Biochemist: The target is a transposase zinc-ribbon domain-containing protein from Cyanophyceae.

Target sequence: MFKTHEECLVYLEKIRWNGTPICPYCGSDKATMYKNEHRYRCNSCFTSYSVTVGTIFHQTHVDLRKWFQAILLLCKLNRDISVRKLAQEIHVNRATASLMVSRIRNTSPEQTEILMKIIEISEE

Starting minibinder sequence: SLYVPEDFDEEDLEDLKEELEKFREKEEPDEYDQDTFLEFLQIFGLITKKERRKYKRRFAKASPKEVKEMFDEIIDEMTEKINERIERLR

Modelled complex:
Amino acid sequence: MFKTHEECLVYLEKIRWNGTPICPYCGSDKATMYKNEHRYRCNSCFTSYSVTVGTIFHQTHVDLRKWFQAILLLCKLNRDISVRKLAQEIHVNRATASLMVSRIRNTSPEQTEILMKIIEISEE
Amino acid sequence: SLYVPEDFDEEDLEDLKEELEKFREKEEPDEYDQDTFLEFLQIFGLITKKERRKYKRRFAKASPKEVKEMFDEIIDEMTEKINERIERLR
């Protein structure tokens, strides 16, 4: 697994965009990166965005390493883990764990593909 | 979907209020912010699935300023609901 939240962001950018950010609002592939922030401004609609917009990670205050850990636990290692036990394992409160479980279990096809790629990292 | 409000103790409910308050941080909540907010409210039983659909339609018709005002108003209402439940546990 990754050592920093930023490394998780970089990985998500790789698997979702493969080098070319795509604006989630208008679909443009033309953007300017904010210096050292992994945030982008669309050159077509001028909206700012990150790779997390439109994913289960949107607007999260939770470190992405904890998200990746939760995905691994729920989808592979302990599929029957309770919300309370998950909260303990990844060091978040029960409300946060409940939200994370709900988002992970209610994935779209695109988000399911992201989840599978995250699980594959742990197997390497 | 998973609902856990019946087994939440006072500490859990205080944490829930803290998480709810964070939705005030965005000055112009967009459609993704709106969906995240409504999902939060539904997961914790603060609104029903039917109410979620009604709010979504209202957000779609509102200006960015109106959406922000609606967020703040809804957060105030839901905070009161949570406070009432905390009082019943005491």
């Amino acid at each position: 697994m990754f050592k920093t939240h930023e490394e998780c962001l970089v990985y998500l950018e790789k698997i979702r965009w493969n080098g070319t950010p795509i604006c989630p609002y208008c679909g443009s592939d033309k953007a300017t990166m904010y210096k050292n922030e992994h945030r982008y401004r669309c050159n077509s609609c001028f909206t700012s965005y990150s790779v997390t917009v439109g994913t289960i990670f949107h607007q999260t205050h939770v470190d992405l390493r904890k998200w990746f850990q939760a995905i691994l636990l729920l989808c592979k290692l302990n599929r029957d883990i309770s919300v309370r036990k998950l909260a303990q394992e990844i060091h978040v409160n029960r409300a946060t764990a409940s939200l994370m479980v709900s988002r992970i279990r209610n994935t779209s096809p695109e988000q399911t593909e992201i989840l599978m790629k995250i699980i594959e990292i742990s197997e390497e | 979907s998973l609902y856990v409000p019946e087994d939440f103790d006072e500490e859990d409910l205080e944490d829930l209020k803290e998480e709810l308050e964070k939705f005030r941080e965005k000055e112009e909540p967009d459609e993704y912010d709106q969906d995240t907010f409504l999902e939060f409210l539904q997961i914790f039983g603060l609104i029903t699935k039917k109410e979620r659909r009604k709010y979504k339609r209202r957000f779609a018709k509102a200006s960015p300023k109106e959406v922000k005002e609606m967020f703040d108003e809804i957060i105030d209402e839901m905070t009161e609901k949570i406070n009432e439940r905390i009082e019943r546990l005491r």

Structural biologist: All the structures and binding outcomes we discuss are computed predictions, not measurements.

Biochemist: What does changing the binder's aspartate 30 to isoleucine do to binding?

Structural biologist: It weakens predicted binding. This loop residue still touches the target's Tyr25, but isoleucine cannot keep the hydrogen bond to it. The binder's Tyr32 also loses target Pro24, and its Leu16 loses target Ala95. The starting design remains our baseline.

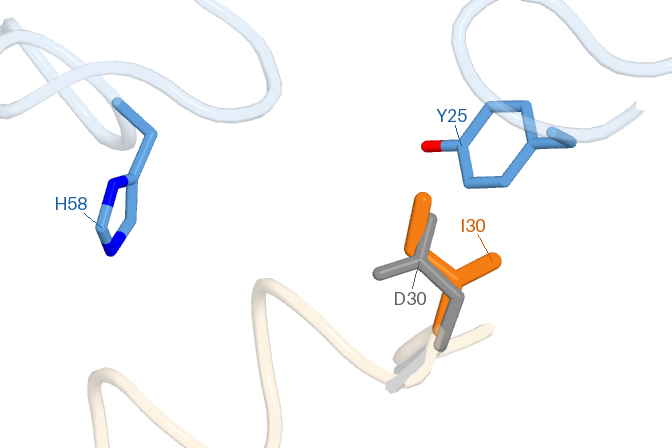
Aspartate 30 to isoleucine, with the old side chain gray, the new one orange, and target residues Tyr25 and His58 blue. Only one of the repeated predictions is pictured each time, with dashes for its possible hydrogen bonds; the text goes by what most predictions agree on, which may be fewer bonds.

Biochemist: I'm thinking about proline 29 to leucine. Worth it?

Structural biologist: Not for binding; no change is expected. Neither residue steadily contacts the target from this loop position, and proline stays.

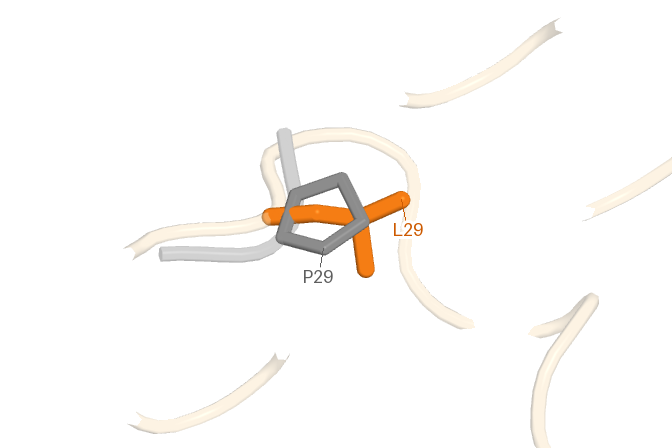
Proline 29 to leucine, with no target residue near enough to show.

Biochemist: Any penalty from aspartate 7 to proline, lysine 22 to glutamine and glutamate 39 to isoleucine?

Structural biologist: Yes, a predicted penalty. The original side chains supply salt bridges to the target's Arg84, Arg94 and Arg103, plus packing against its His61. The mutant cannot be placed reliably, and no single substitution can take the blame.

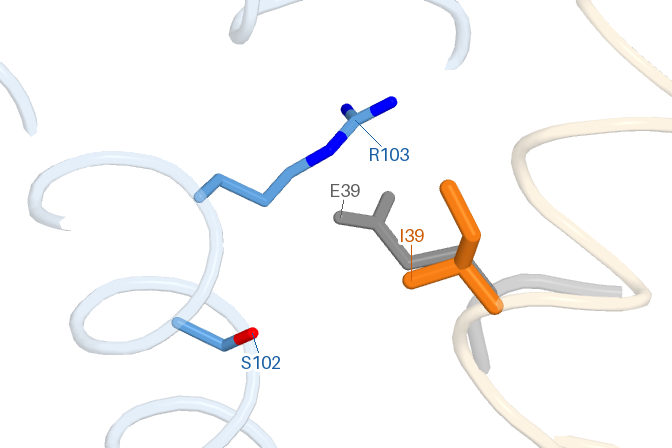
Glutamate 39 to isoleucine, overlaid on the baseline pose near target Ser102 and Arg103.

Biochemist: What does glutamate 39 to aspartate do?

Structural biologist: Nothing notable; predicted binding holds steady. The shorter acid in helix 2 only grazes the target's Arg103, giving up the salt bridge. The binder's Glu19 and Thr36 lose hydrogen bonds, while its Phe44 gains packing against target Leu99, perhaps compensating. Glutamate stays.

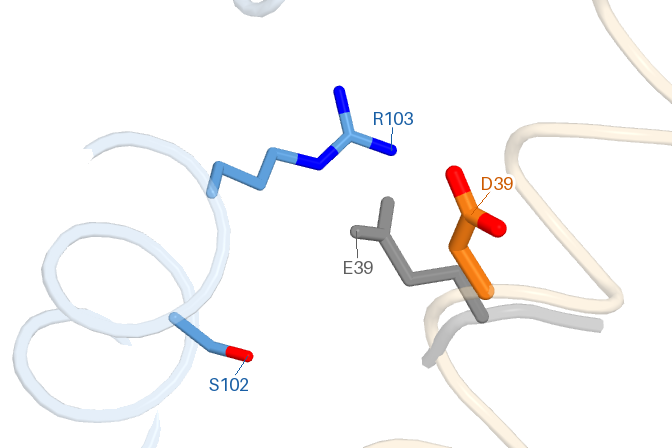
Glutamate 39 to aspartate, beside target Ser102 and Arg103.

Biochemist: Is it worth combining aspartate 7 to glutamate, tyrosine 32 to alanine and aspartate 33 to glutamate?

Structural biologist: Probably not; binding is predicted to fall, and the pose is uncertain. Alanine removes a ring that nestles against the target's Pro24, Tyr25, Val53, Gly54 and His58. That is a plausible cause, but lengthening the acids could also disturb their polar contacts.

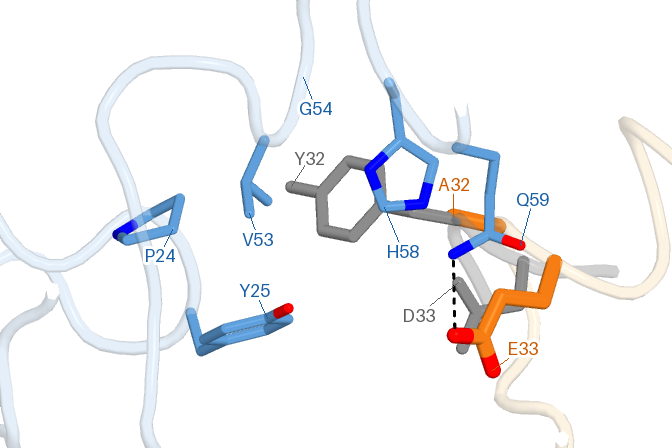
Tyrosine 32 to alanine and aspartate 33 to glutamate, near target Pro24, Tyr25, Val53 and His58.

Biochemist: Any binding penalty from glutamate 39 to methionine?

Structural biologist: Yes, a penalty is predicted. Methionine lies against the target's Arg103 but cannot form a salt bridge. Since aspartate is tolerated without that bridge, I infer that negative charge near the arginine matters more than the exact pairing.

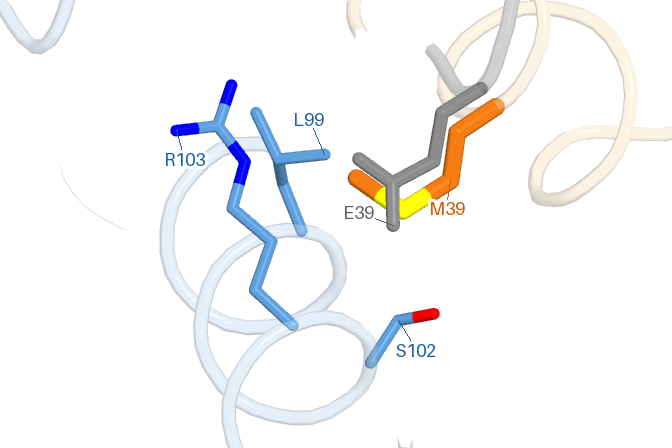
Glutamate 39 to methionine, beside target Leu99, Ser102 and Arg103.

Biochemist: What happens with aspartate 12 to tryptophan, aspartate 33 to glutamine, threonine 36 to glutamine and glutamate 39 to aspartate?

Structural biologist: Predicted binding weakens sharply. The original residues make polar contacts with the target's Arg94, His58 and Arg103, so several attachments change at once. Without a dependable pose, I cannot say which fail.

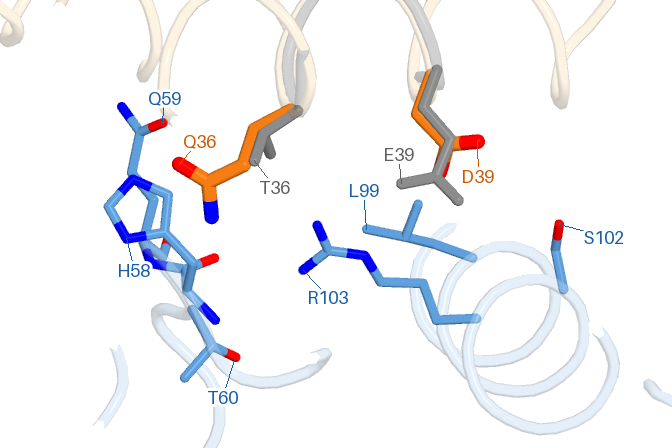
Threonine 36 to glutamine and glutamate 39 to aspartate, overlaid on the baseline pose near target His58, Leu99 and Arg103.

Biochemist: I'm considering phenylalanine 40 to tyrosine. Worth it?

Structural biologist: Probably, yes. A gain in binding is predicted. Phenylalanine only brushes the target's Leu99, whereas tyrosine settles against it, as does the binder's neighboring Glu39. Tyrosine keeps an aromatic face suited to leucine, and the benefit seems to be snugger packing of helix 2. This mutant becomes the baseline.

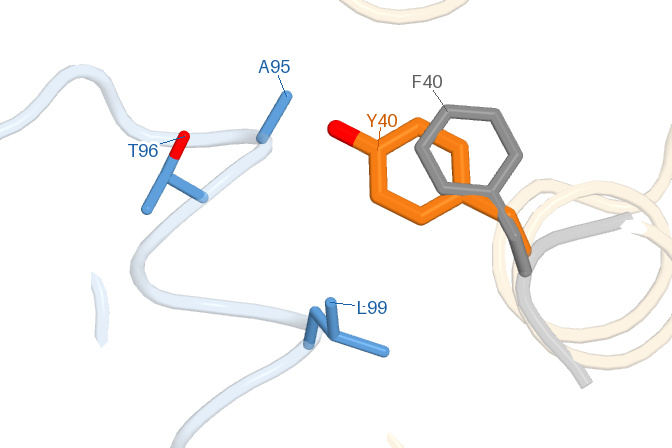
Phenylalanine 40 to tyrosine, beside target Ala95, Thr96 and Leu99.

Biochemist: Any penalty from aspartate 7 to glycine, phenylalanine 8 to leucine, threonine 36 to methionine and phenylalanine 44 to methionine?

Structural biologist: Yes, a large one is predicted, with no trustworthy pose. The mutant removes rings lying against the target's Arg94, Ala95 and Ser98, along with polar partners for its Arg94 and Arg103. Either kind of loss could contribute.

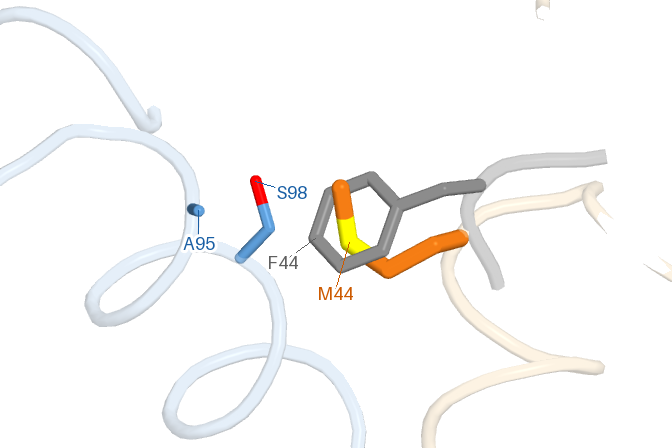
Phenylalanine 44 to methionine, overlaid on the baseline pose near target Ala95 and Ser98.

Biochemist: What do aspartate 12 to glycine, aspartate 30 to valine and aspartate 33 to tyrosine do?

Structural biologist: They greatly weaken modelled binding and leave the placement unclear. Gone are the acids that pair with the target's Arg94 and hydrogen-bond to its Tyr25 and His58. Glycine may also loosen helix 1.

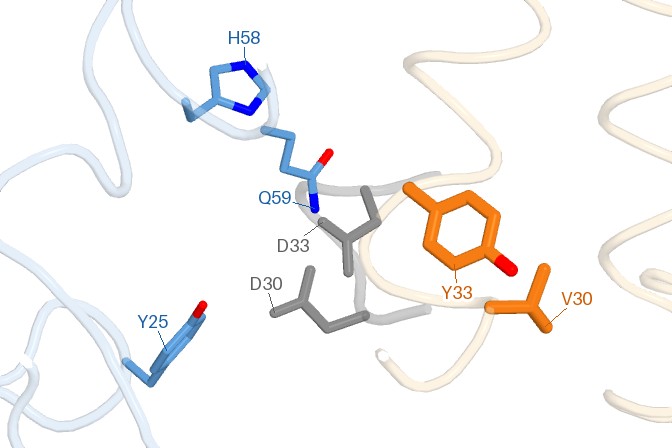
Aspartate 33 to tyrosine and aspartate 30 to valine, near target Tyr25, His58 and Gln59.

Biochemist: Would leucine 16 to asparagine, glutamate 19 to threonine, tyrosine 40 to valine and isoleucine 43 to tryptophan be worthwhile?

Structural biologist: Probably not; binding is predicted to fall steeply. The baseline residues cover the target's Ala95, Leu99 and Ser102 and hydrogen-bond to its Asn93. Altering their size and polarity may spoil that fit, though the new contacts are unresolved.

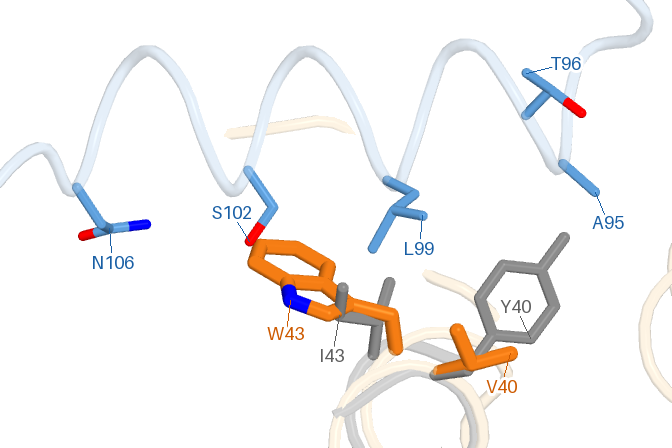
Isoleucine 43 to tryptophan and tyrosine 40 to valine, overlaid on the baseline pose near target Ala95, Leu99 and Ser102.

Biochemist: Any penalty from glutamate 19 to histidine, tyrosine 32 to phenylalanine, glutamate 39 to aspartate and isoleucine 43 to phenylalanine?

Structural biologist: Yes, a heavy predicted penalty. Position 32 loses the hydroxyl that likely bonds to the backbone of target Pro24, while partners of the target's Asn93, Leu99 and Arg103 change shape. No convincing pose emerges, and the effects cannot be separated.

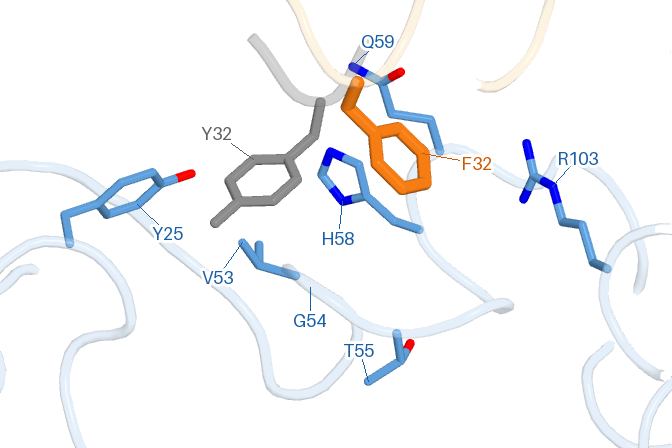
Tyrosine 32 to phenylalanine, near target Tyr25, Val53, Gly54 and His58.

Biochemist: What does tyrosine 3 to phenylalanine do?

Structural biologist: Nothing notable; computed binding holds steady. Neither ring has a lasting target contact from this loop, although the binder's Asp7 gains a backbone hydrogen bond to target Arg94. The baseline is unchanged.

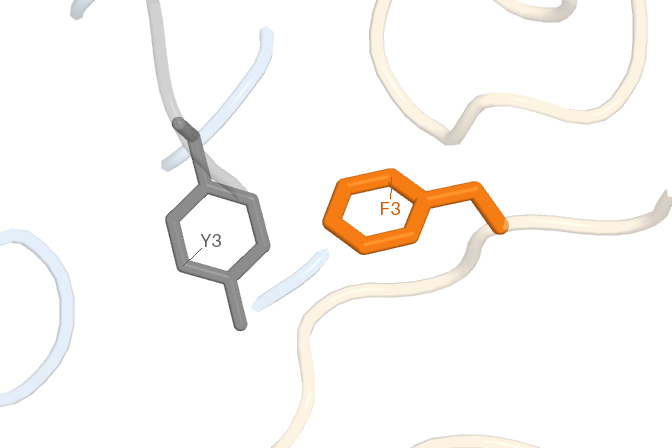
Tyrosine 3 to phenylalanine, with the old binder overlaid on the new pose and no target residue close enough to show.

Biochemist: Is tyrosine 3 to phenylalanine worth trying with arginine 53 to glutamate and isoleucine 74 to leucine?

Structural biologist: Probably, yes; a gain is predicted. None steadily touches the target, though the binder's Ile43 adds packing against target Ser98, so contacts explain little. The substitutions in helices 3 and 4 might act through overall charge or internal packing. All three enter the baseline.

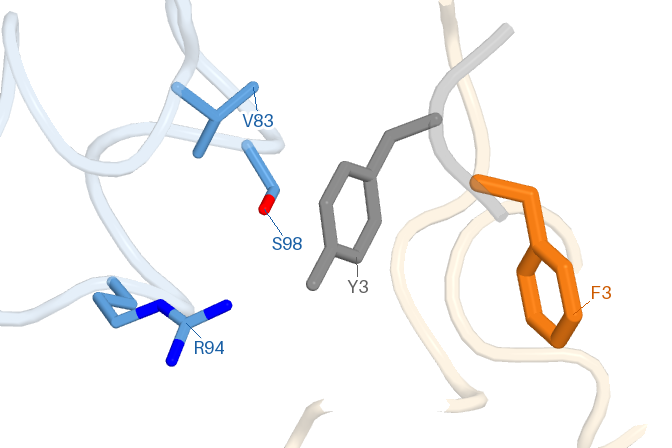
Tyrosine 3 to phenylalanine, with target Val83, Arg94 and Ser98.

Biochemist: Any penalty from serine 1 to arginine?

Structural biologist: None predicted, and no bonus either. This terminal residue has no consistent target partner in either form, and serine stays.

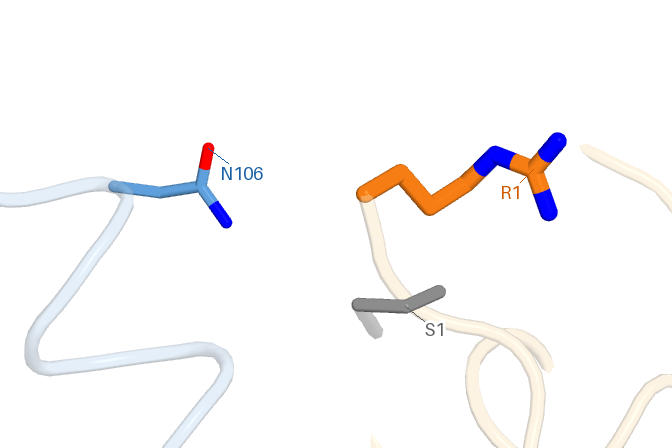
Serine 1 to arginine near target Asn106, with the old binder overlaid on the new pose.

Biochemist: What does isoleucine 43 to glutamine do?

Structural biologist: It weakens predicted binding severely. Isoleucine in helix 2 rests against the target's Ser98 and Leu99. Glutamine instead hydrogen-bonds to that serine's backbone and side chain, and the binder's Leu16 loses target Ala95. The new bonds apparently cannot repay the lost hydrophobic packing and the cost of taking an amide out of water.

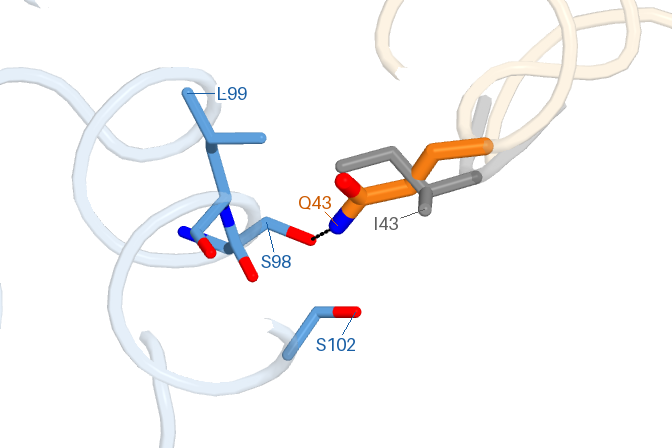
Isoleucine 43 to glutamine, beside target Ser98, Leu99 and Ser102.

Biochemist: I'm thinking about aspartate 12 to serine. Worth it?

Structural biologist: Probably, yes; stronger binding is expected. This helix 1 residue gives up its salt bridge to the target's Arg94 but still touches it. The pose shifts, and the binder's Asp9 and Glu11 now pair with that arginine, while its Phe8 lets go and its Asp7 loses bridges to target Arg84 and Arg94. A small, neutral residue may let neighboring acids find a better arrangement. Serine joins the baseline.

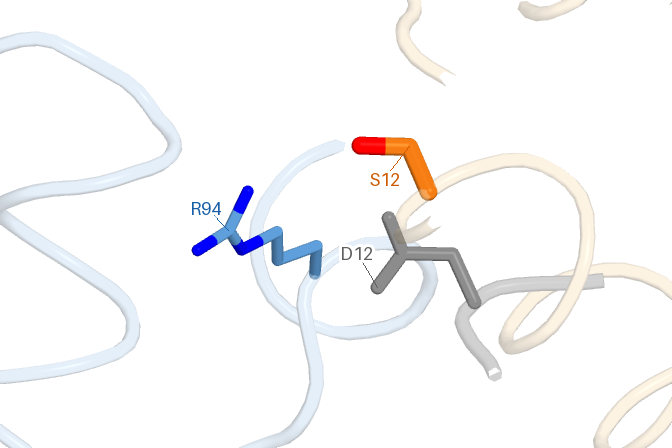
Aspartate 12 to serine, beside target Arg94.

Biochemist: Any penalty from glutamate 14 to asparagine, lysine 26 to glutamate, aspartate 33 to methionine and glycine 45 to glutamate?

Structural biologist: None; it's a predicted bonus. Where aspartate only skims the target's Gln59, the longer methionine lies against it, while the binder's Phe23 loses that contact. The other positions have no steady target partners, but could act through charge, so methionine cannot take sole credit. All four are kept.

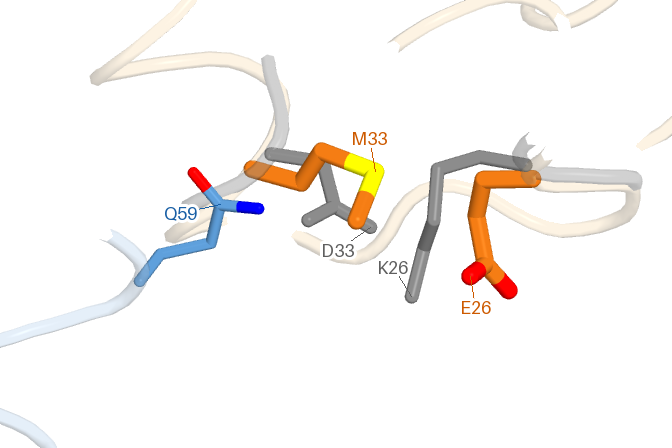
Aspartate 33 to methionine and lysine 26 to glutamate, with target Gln59.

Biochemist: Which design comes out best overall?

Structural biologist: That mutant, which has a confidently modelled interface and is predicted to bind far better than the start.

Its sequence: SLFVPEDFDEESLNDLKEELEKFREEEEPDEYMQDTFLEYLQIFELITKKEREKYKRRFAKASPKEVKEMFDELIDEMTEKINERIERLR

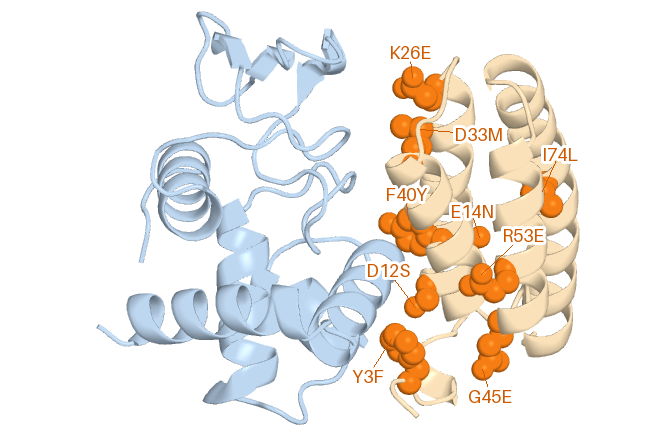
The final complex, with the target pale blue, the binder pale orange and side chains differing from the start as orange spheres.

Biochemist: So what does this target want from a binder?

Structural biologist: The predictions favor aromatic and hydrophobic side chains, the binder's Tyr40, Ile43 and Phe44, over the target's Ala95, Ser98 and Leu99. In the final pose, the binder's Phe3 also reaches target Val83 and Val101. Its Tyr32 ring fits against target Tyr25, Val53, Gly54 and His58, and its Met33 against target Gln59.

Around that packing, they favor acids facing arginines: binder Asp9 and Glu11 at target Arg94, with a small serine at position 12, and binder Glu39 at target Arg103. The binder's Glu19 hydrogen-bonds to target Asn93, and its Asp35 and Thr36 to target His58.

They disfavor polar glutamine at binder position 43, hydrophobic replacements for the acids at 30 and 39, and replacing several established contact residues at once.